# Tuning a nanobody against CyaY

The surface this nanobody covers is a patch of β-strands and neighboring loops on CyaY, the iron donor protein of Candidatus Megaera. CDR3 lies across the strands, while CDR1, CDR2 and some framework residues meet the loops and an adjoining strand.

Target sequence: MINDKDFAKEVTRIINLIAKTIEDNDITGNIDVDVNGDILNITTQSGIFVLNKQASVKEIWLSSPVSGPYHFLHDGKSWKSKSGKELFSVLSKDLDIQIKDLL

Starting nanobody: QVQLVESGGGLVQAGGSLRLSCAASGFTISNSNMHWYRQAPGKEREWVAAISPGGDIGHYADSVKGRFTISRDNAKNTVYLQMNSLKPEDTAVYYCNVFLLVRGRYMEEYWGQGTQVTVSS

A model of the two together, with the target as the first chain:
Amino acid sequence: MINDKDFAKEVTRIINLIAKTIEDNDITGNIDVDVNGDILNITTQSGIFVLNKQASVKEIWLSSPVSGPYHFLHDGKSWKSKSGKELFSVLSKDLDIQIKDLL
Amino acid sequence: QVQLVESGGGLVQAGGSLRLSCAASGFTISNSNMHWYRQAPGKEREWVAAISPGGDIGHYADSVKGRFTISRDNAKNTVYLQMNSLKPEDTAVYYCNVFLLVRGRYMEEYWGQGTQVTVSS
Repeated sequence: MINDKDFAKEVTRIINLIAKTIEDNDITGNIDVDVNGDILNITTQSGIFVLNKQASVKEIWLSSPVSGPYHFLHDGKSWKSKSGKELFSVLSKDLDIQIKDLL
Repeated sequence: QVQLVESGGGLVQAGGSLRLSCAASGFTISNSNMHWYRQAPGKEREWVAAISPGGDIGHYADSVKGRFTISRDNAKNTVYLQMNSLKPEDTAVYYCNVFLLVRGRYMEEYWGQGTQVTVSS
């Protein structure tokens, strides 16, 4: 299990990675990314994605206007929802941008 | 305090229509993604539809696409789910859901109590 210190560091890393990847690959310039602490807002023509950590349960929560909300839990390898969806795969599909963990 | 209250459920014949309402209080829906879920007896709760801030952009699960329409009325602080061409497999308790930022730091998830929809053949 990921501990509290490692969870906080990992979420910060993931948020910054996602924000950077979107900014670098937003060819049309139609996506606005805002990082405020542990909150990532992604404003698109399809709506607003909100991603944030949930420290009490050590999850990453995503509100996707395209595919719905997710609670992602780290299974030792990746961030998975209860239905088995993987965080970066969901974002990549919903944003139509390749977003990979560079780990 | 945040509250979501669903209404409009009932018994309807297959092929019929219902319109569900989700009245929100304690926050303004115009700035939030709003979601509909449903849970059939003995099944996991499943996502049905979402609507983004700023109006009429709806997204739908494949099982309801083309039959259901999500909308909102910001003046009434209410989200709607128009359900057409209903099938017996649409029978479920329907829930409204929102994620809100609390104290600008983390999301809280809020659910309504649900409204029963029963589609008879």

Numbering is sequential along each chain, not an antibody scheme. All structures and binding effects here are computed, not measured. Every swap is in the binder, and each variant is built on and compared with the reference, meaning the best design so far.

## Around the target's proline-bearing stretch

N97T changes a CDR3 asparagine that grazes target Pro69. In this variant, predicted recognition of the target is intact, and the starting design remains the reference. Thr97 has no consistent contact, while binder Leu101 picks up target Val50. The original touch probably contributes little.

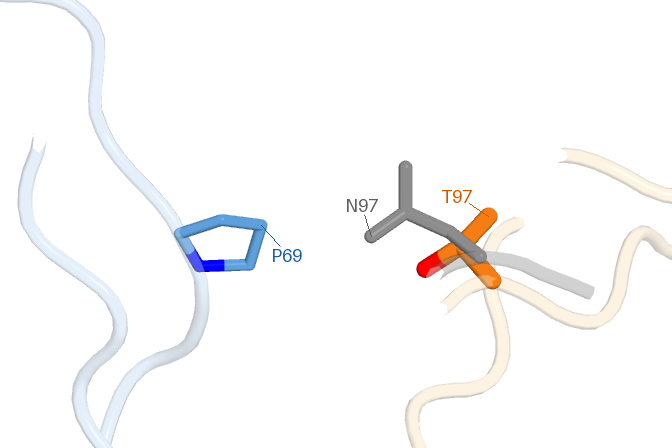
N97T beside target Pro69, with the old side chain gray, the new one orange and target residues blue. Each close-up shows one of several predicted models, with close polar atoms joined by dashes; the text follows the consensus of the predictions, so the two can differ.

Next is H35W/A50F/H59W/L101V. Binder His35 rests on target Gly68 and Pro69, Ala50 brushes target Pro65, and Leu101 meets target Ile39. Binder His59 hydrogen-bonds to the target's Ser46 backbone and lies against its Pro65 and Val66. I'd call this a predicted loser for binding. No reliable pose emerges; three larger aromatics may crowd the loops, but I can't single one out.

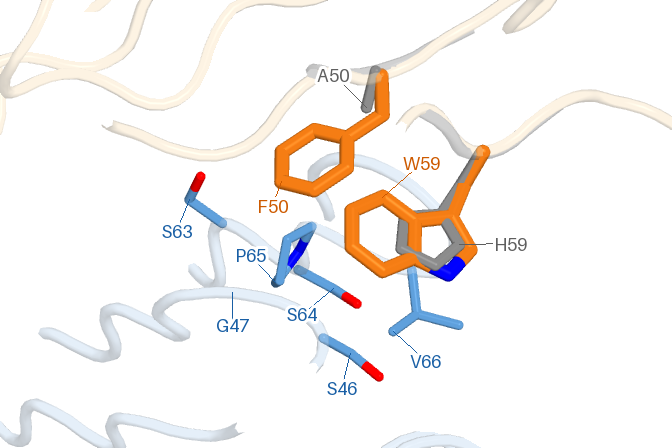
H59W and A50F overlaid on the reference pose, near target Ser46, Pro65 and Val66.

N33W replaces a CDR1 asparagine that hydrogen-bonds to the target's Ile48 backbone and Ser63, and sits against its Pro65. This variant is predicted to bind more weakly than the reference. Its placement is uncertain. Tryptophan is probably too bulky here, and it cannot reproduce the amide's paired donor and acceptor.

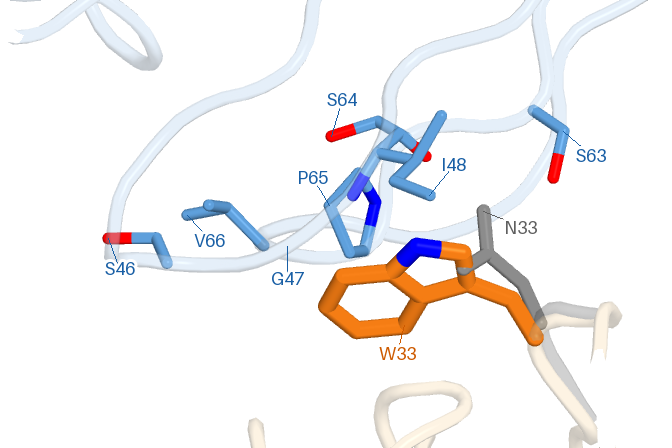
N33W overlaid on the reference pose, among target Ile48, Ser63 and Pro65.

F99M alters a CDR3 ring that touches target Trp61, Leu62, Ser63, Pro69 and His71. With F99M included, the binder is expected to outbind the reference, and it takes over that role. Met99 keeps only target Trp61, Ser63 and Pro69. A flexible hydrophobic chain may fit between them more comfortably than a rigid ring, so touching more residues isn't automatically better.

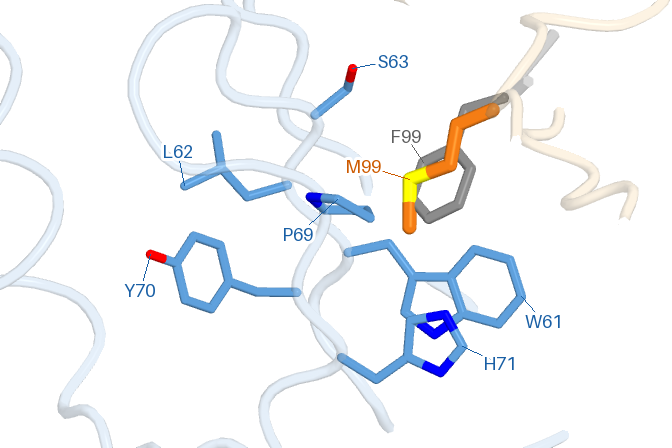
F99M against target Trp61, Leu62, Ser63, Pro69 and His71.

## CDR2 and the rim of the interface

In P53S/G104R, binder Pro53 starts out against target Ile48, and Gly104 just reaches target Ile39. Where these swaps are made, predicted affinity climbs, and both go into the reference. Ser53 only skims target Ile48, and Arg104 only skims target Ile39. The contacts don't explain the gain, and neither swap can claim it alone.

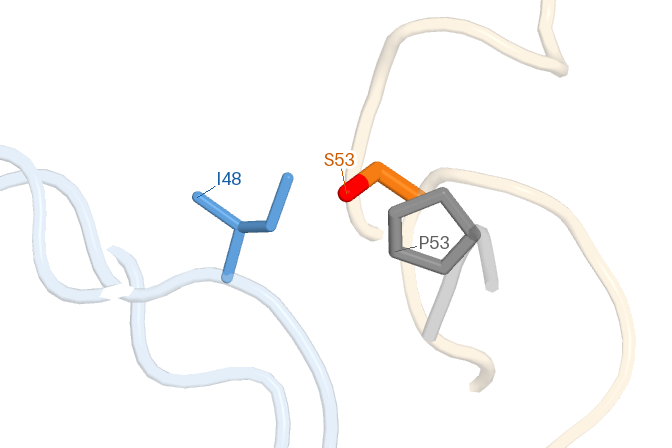
P53S next to target Ile48.

N33Y/S52N/I57L/L101P involves binder Asn33 with its hydrogen bonds, and Ser52, now lightly touching target Ser46, Gly47 and Pro65. Binder Ile57 leans on target Ser46, and Leu101 on target Ile39. Modelled recognition is far poorer, with no dependable pose. An aromatic at binder position 33 is again suspect, though proline could also distort CDR3.

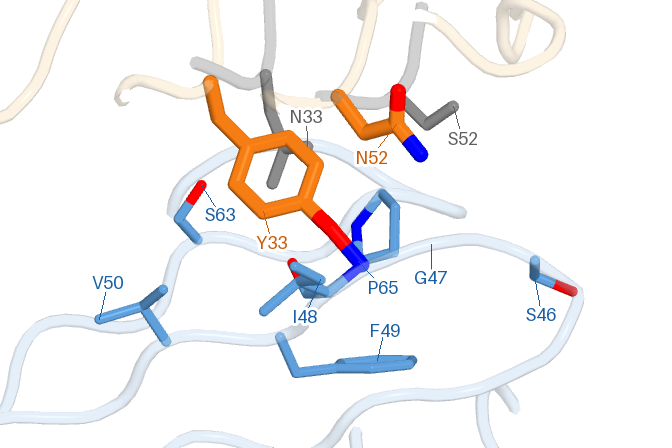
N33Y and S52N near target Ser46, Ile48, Ser63 and Pro65.

A50K/S53V/R105Y/M107S spans two loops. Binder Ala50 and Ser53 graze target Pro65 and Ile48, respectively, and Arg105 makes a backbone hydrogen bond with target Asn52. Binder Met107 lies over target Val50, Asn52 and Trp61, with a backbone hydrogen bond to target Gln54. I'd call this a heavy loser for predicted binding. The binder has no convincing placement. Removing methionine's hydrophobic reach or burying a lysine could each be responsible.

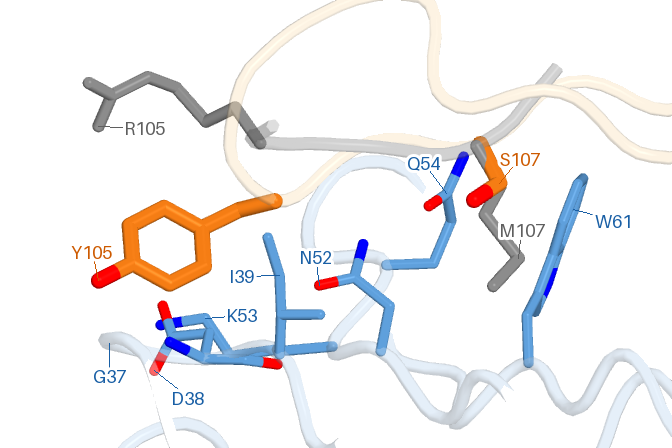
R105Y and M107S overlaid on the reference pose, near target Asn52, Gln54 and Trp61.

H59L changes only the histidine, which in this reference nestles against target Ser46, Pro65 and Val66. The variant is expected to bind much more weakly. No trustworthy pose is found. Although proline and valine look like good partners for leucine, the site seems to prefer a flat, polar ring, perhaps because the target's backbone is so close.

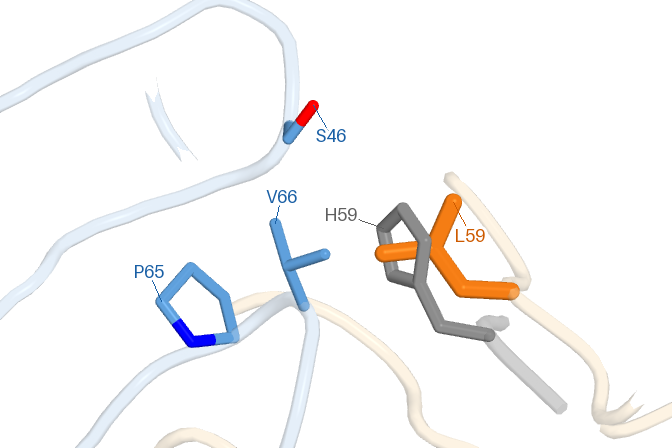
H59L beside target Ser46, Pro65 and Val66.

## The strand face around target Trp61

G54R/M99L/R104G/M107L replaces both methionines that contact target Trp61. It also changes binder Gly54, which has no regular partner, and Arg104, at the edge of target Ile39. With these swaps included, the binder is predicted to fall far short of the reference.

Leu107 keeps the methionine's contacts and adds a backbone hydrogen bond to target Asn52. Arg54 grazes target Thr43 and Ile48, and Gly104 still grazes target Ile39. Leu99 holds target Ser63 and Pro69 but loses Trp61. Leucine's shorter reach is a plausible cause, though it isn't isolated.

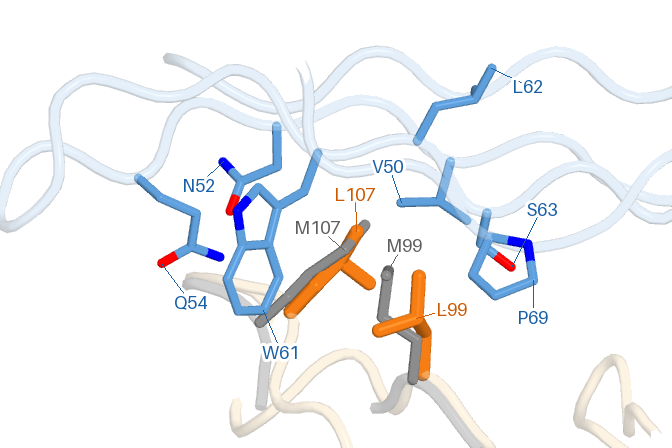
M107L and M99L by target Val50, Trp61, Ser63 and Pro69.

S32A/E109L changes binder Ser32, which makes no lasting contact, and Glu109, which hydrogen-bonds to target His71. Here predicted affinity slips. Ala32 stays off the target, Leu109 settles against target Pro69 and His71, and binder Trp47 loses target Gly68. The cost could come from either lost interaction or from an indirect effect on CDR1.

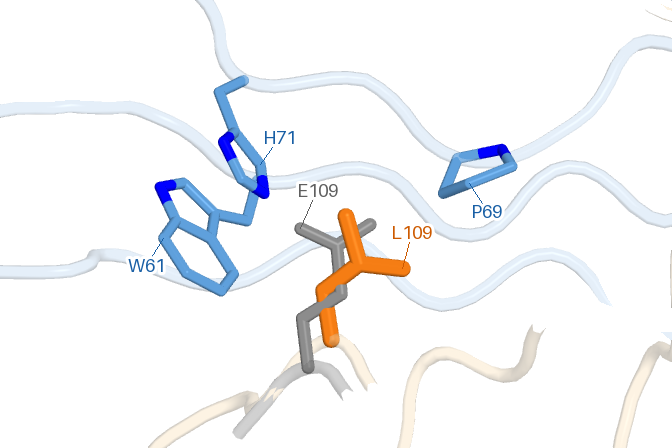
E109L near target Trp61, Pro69 and His71.

S52A/D56G/L100I/E109L removes the same hydrogen bond to target His71. Binder Ser52 skims target Ser46, Gly47 and Pro65, while Asp56 and Leu100 have no steady partners. Predicted recognition is better, and this becomes the reference.

Ala52 keeps the light contacts, Gly56 and Ile100 stay clear, and Leu109 rests on target Pro69. Binder Trp47 again loses target Gly68, but His35 and His59 gain hydrogen bonds to the backbones of target Ser64 and Ser46, respectively. I suspect the loops seat slightly differently. Since E109L appears in both a loss and a gain, I wouldn't credit it alone.

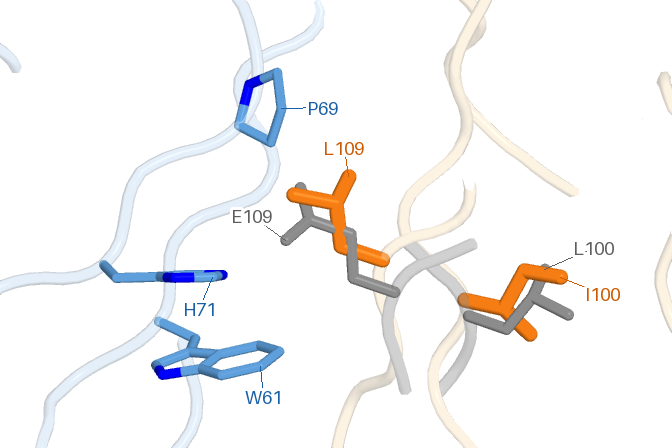
E109L and L100I, with target Trp61, Pro69 and His71.

## CDR1 and the flank of CDR3

I29V trims a CDR1 residue with no stable target contact. I'd call it neutral for predicted binding, and the reference stands. Val29 doesn't engage the target either, and the loop apparently tolerates one less carbon.

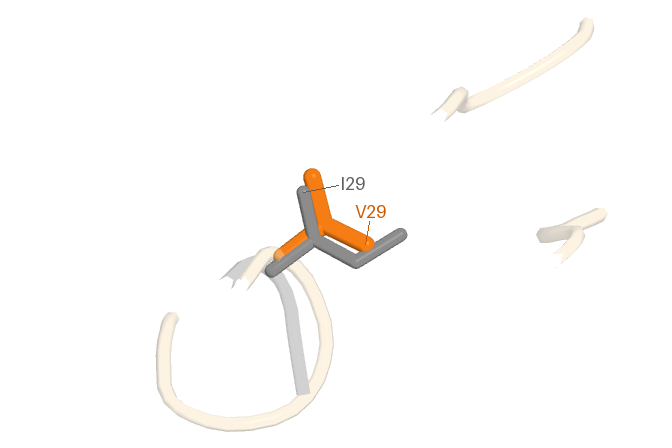
I29V, with no target residue close enough to draw.

M99F/R104G/R105E/L109E restores three starting residues and reverses a charge. Binder Met99 touches target Trp61, Ser63 and Pro69, and Leu109 shares that proline. Binder Arg104 grazes target Asn36 and Ile39, while Arg105 bonds through backbone to target Asn52. This variant is predicted to bind far more weakly.

Phe99 regains its broad footprint, Gly104 grazes only target Ile39, and Glu105 keeps the backbone bond. Glu109 meets target Trp61 and hydrogen-bonds to His71. Binder Tyr37 gains a bond to the target's Pro69 backbone and Trp47 recovers target Gly68, but His35 loses its bond to target Ser64. The ring's fit and CDR3's shift toward negative charge may both hurt.

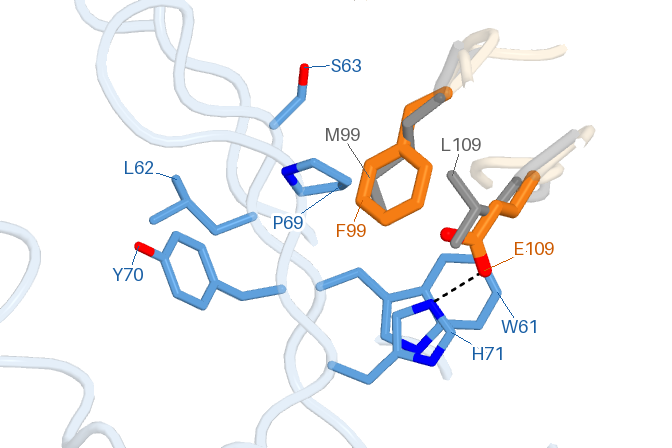
M99F and L109E around target Trp61, Pro69 and His71.

S32A/R104G/R105E/L109E makes the same changes at the binder's contacts with target Asn36, Ile39, Asn52 and Pro69, but keeps Met99 and alters the noncontacting Ser32. With these included, the binder is expected to underperform the reference.

Ala32 touches nothing consistently, and Gly104 and Glu105 behave as before. Glu109 bonds to target His71, binder Met107 adds target Leu51, and His35 again loses its bond to target Ser64. The milder loss fits a preference for Met99, while charge remains a possible common cause.

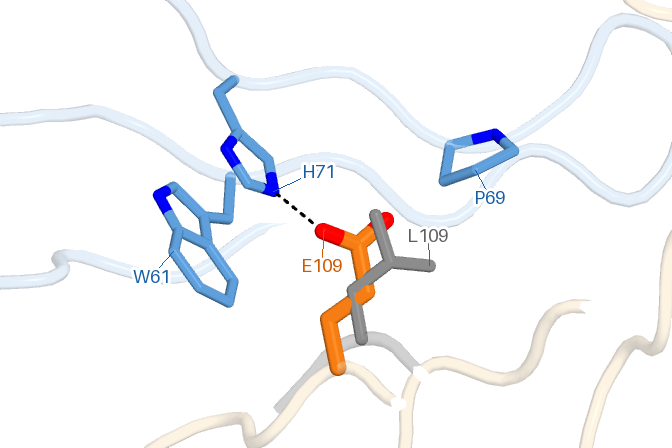
L109E alongside target Trp61, Pro69 and His71.

## The Ser63 and Val50 contacts

N33Y/A50G/A52V/L109W changes binder Asn33, bonded to target Ile48 and Ser63, plus the two alanines that brush target Pro65 and the leucine on target Pro69. Where these swaps are made, predicted affinity drops sharply. The pose is unresolved. This fits the earlier trouble with aromatics at binder position 33, although valine and tryptophan add bulk too.

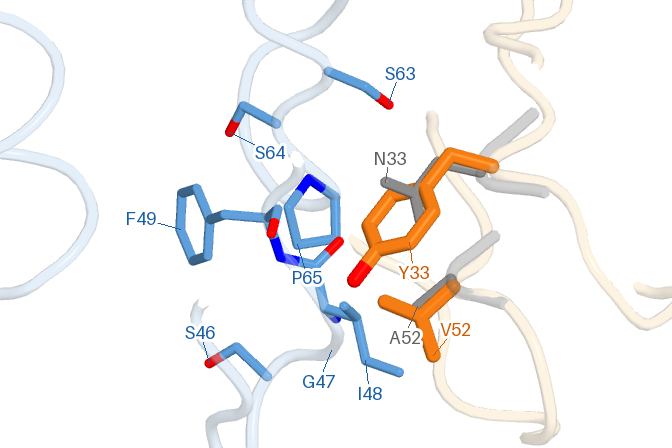
N33Y and A52V overlaid on the reference pose, near target Ser46, Ile48, Ser63 and Pro65.

N33W/A52T/I57N/M107H replaces the same asparagine, binder Ala52 and Ile57 beside target Ser46, and Met107 over target Val50, Asn52 and Trp61. Computed recognition is far poorer, without a credible pose. N33W was already unfavorable alone, so this says little about histidine at binder position 107.

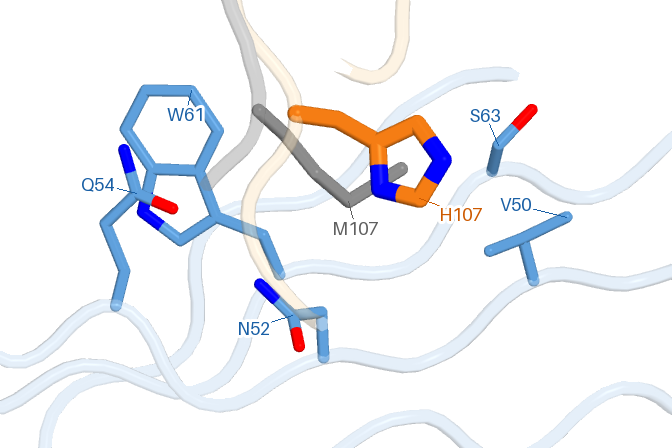
M107H overlaid on the reference pose, by target Val50, Asn52, Gln54 and Trp61.

M107S changes just that methionine, with its packing on target Val50, Asn52 and Trp61 and its backbone bond to target Gln54. I'd call it a major loser for predicted binding. No clear pose remains. Serine could still make a backbone bond, so the likely problem is losing the long nonpolar side chain that covers the target's valine and tryptophan.

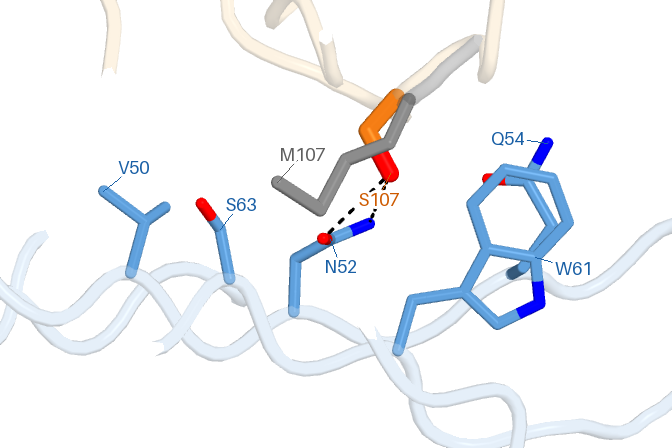
M107S facing target Val50, Asn52, Gln54 and Trp61.

## What CyaY wants from a binder

The best design overall carries S52A/P53S/D56G/F99M/L100I/G104R/E109L. It has a confidently modelled interface and is predicted to bind far better than the start.

Final nanobody: QVQLVESGGGLVQAGGSLRLSCAASGFTISNSNMHWYRQAPGKEREWVAAIASGGGIGHYADSVKGRFTISRDNAKNTVYLQMNSLKPEDTAVYYCNVMILVRRRYMELYWGQGTQVTVSS

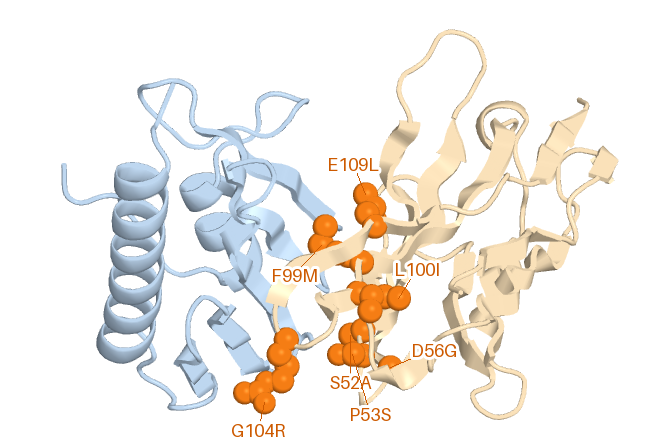
The final complex, with the target pale blue, the binder pale orange and side chains that differ from the start as orange spheres.

On the strand face, the predictions favor long, flexible hydrophobic side chains flanking target Trp61. Binder Met99 reaches from there to target Ser63 and Pro69, and Met107 covers target Val50 and Asn52. Single swaps argue against phenylalanine at 99 and serine at 107.

Toward the loops, they favor compact polar groups. Binder Asn33 bonds to target Ser63 and the Ile48 backbone, while His35 and His59 bond to the backbones of target Ser64 and Ser46. Avoid large aromatics at 33 and leucine at 59; the case for His35 is less direct.

Support from combined swaps is more tentative, but points to small residues at binder positions 50 and 52, and to avoiding extra negative charge in CDR3. Binder positions 29 and 97 tolerate conservative changes. Throughout, the predictions favor a side chain that fits its site over one that simply touches more of the target.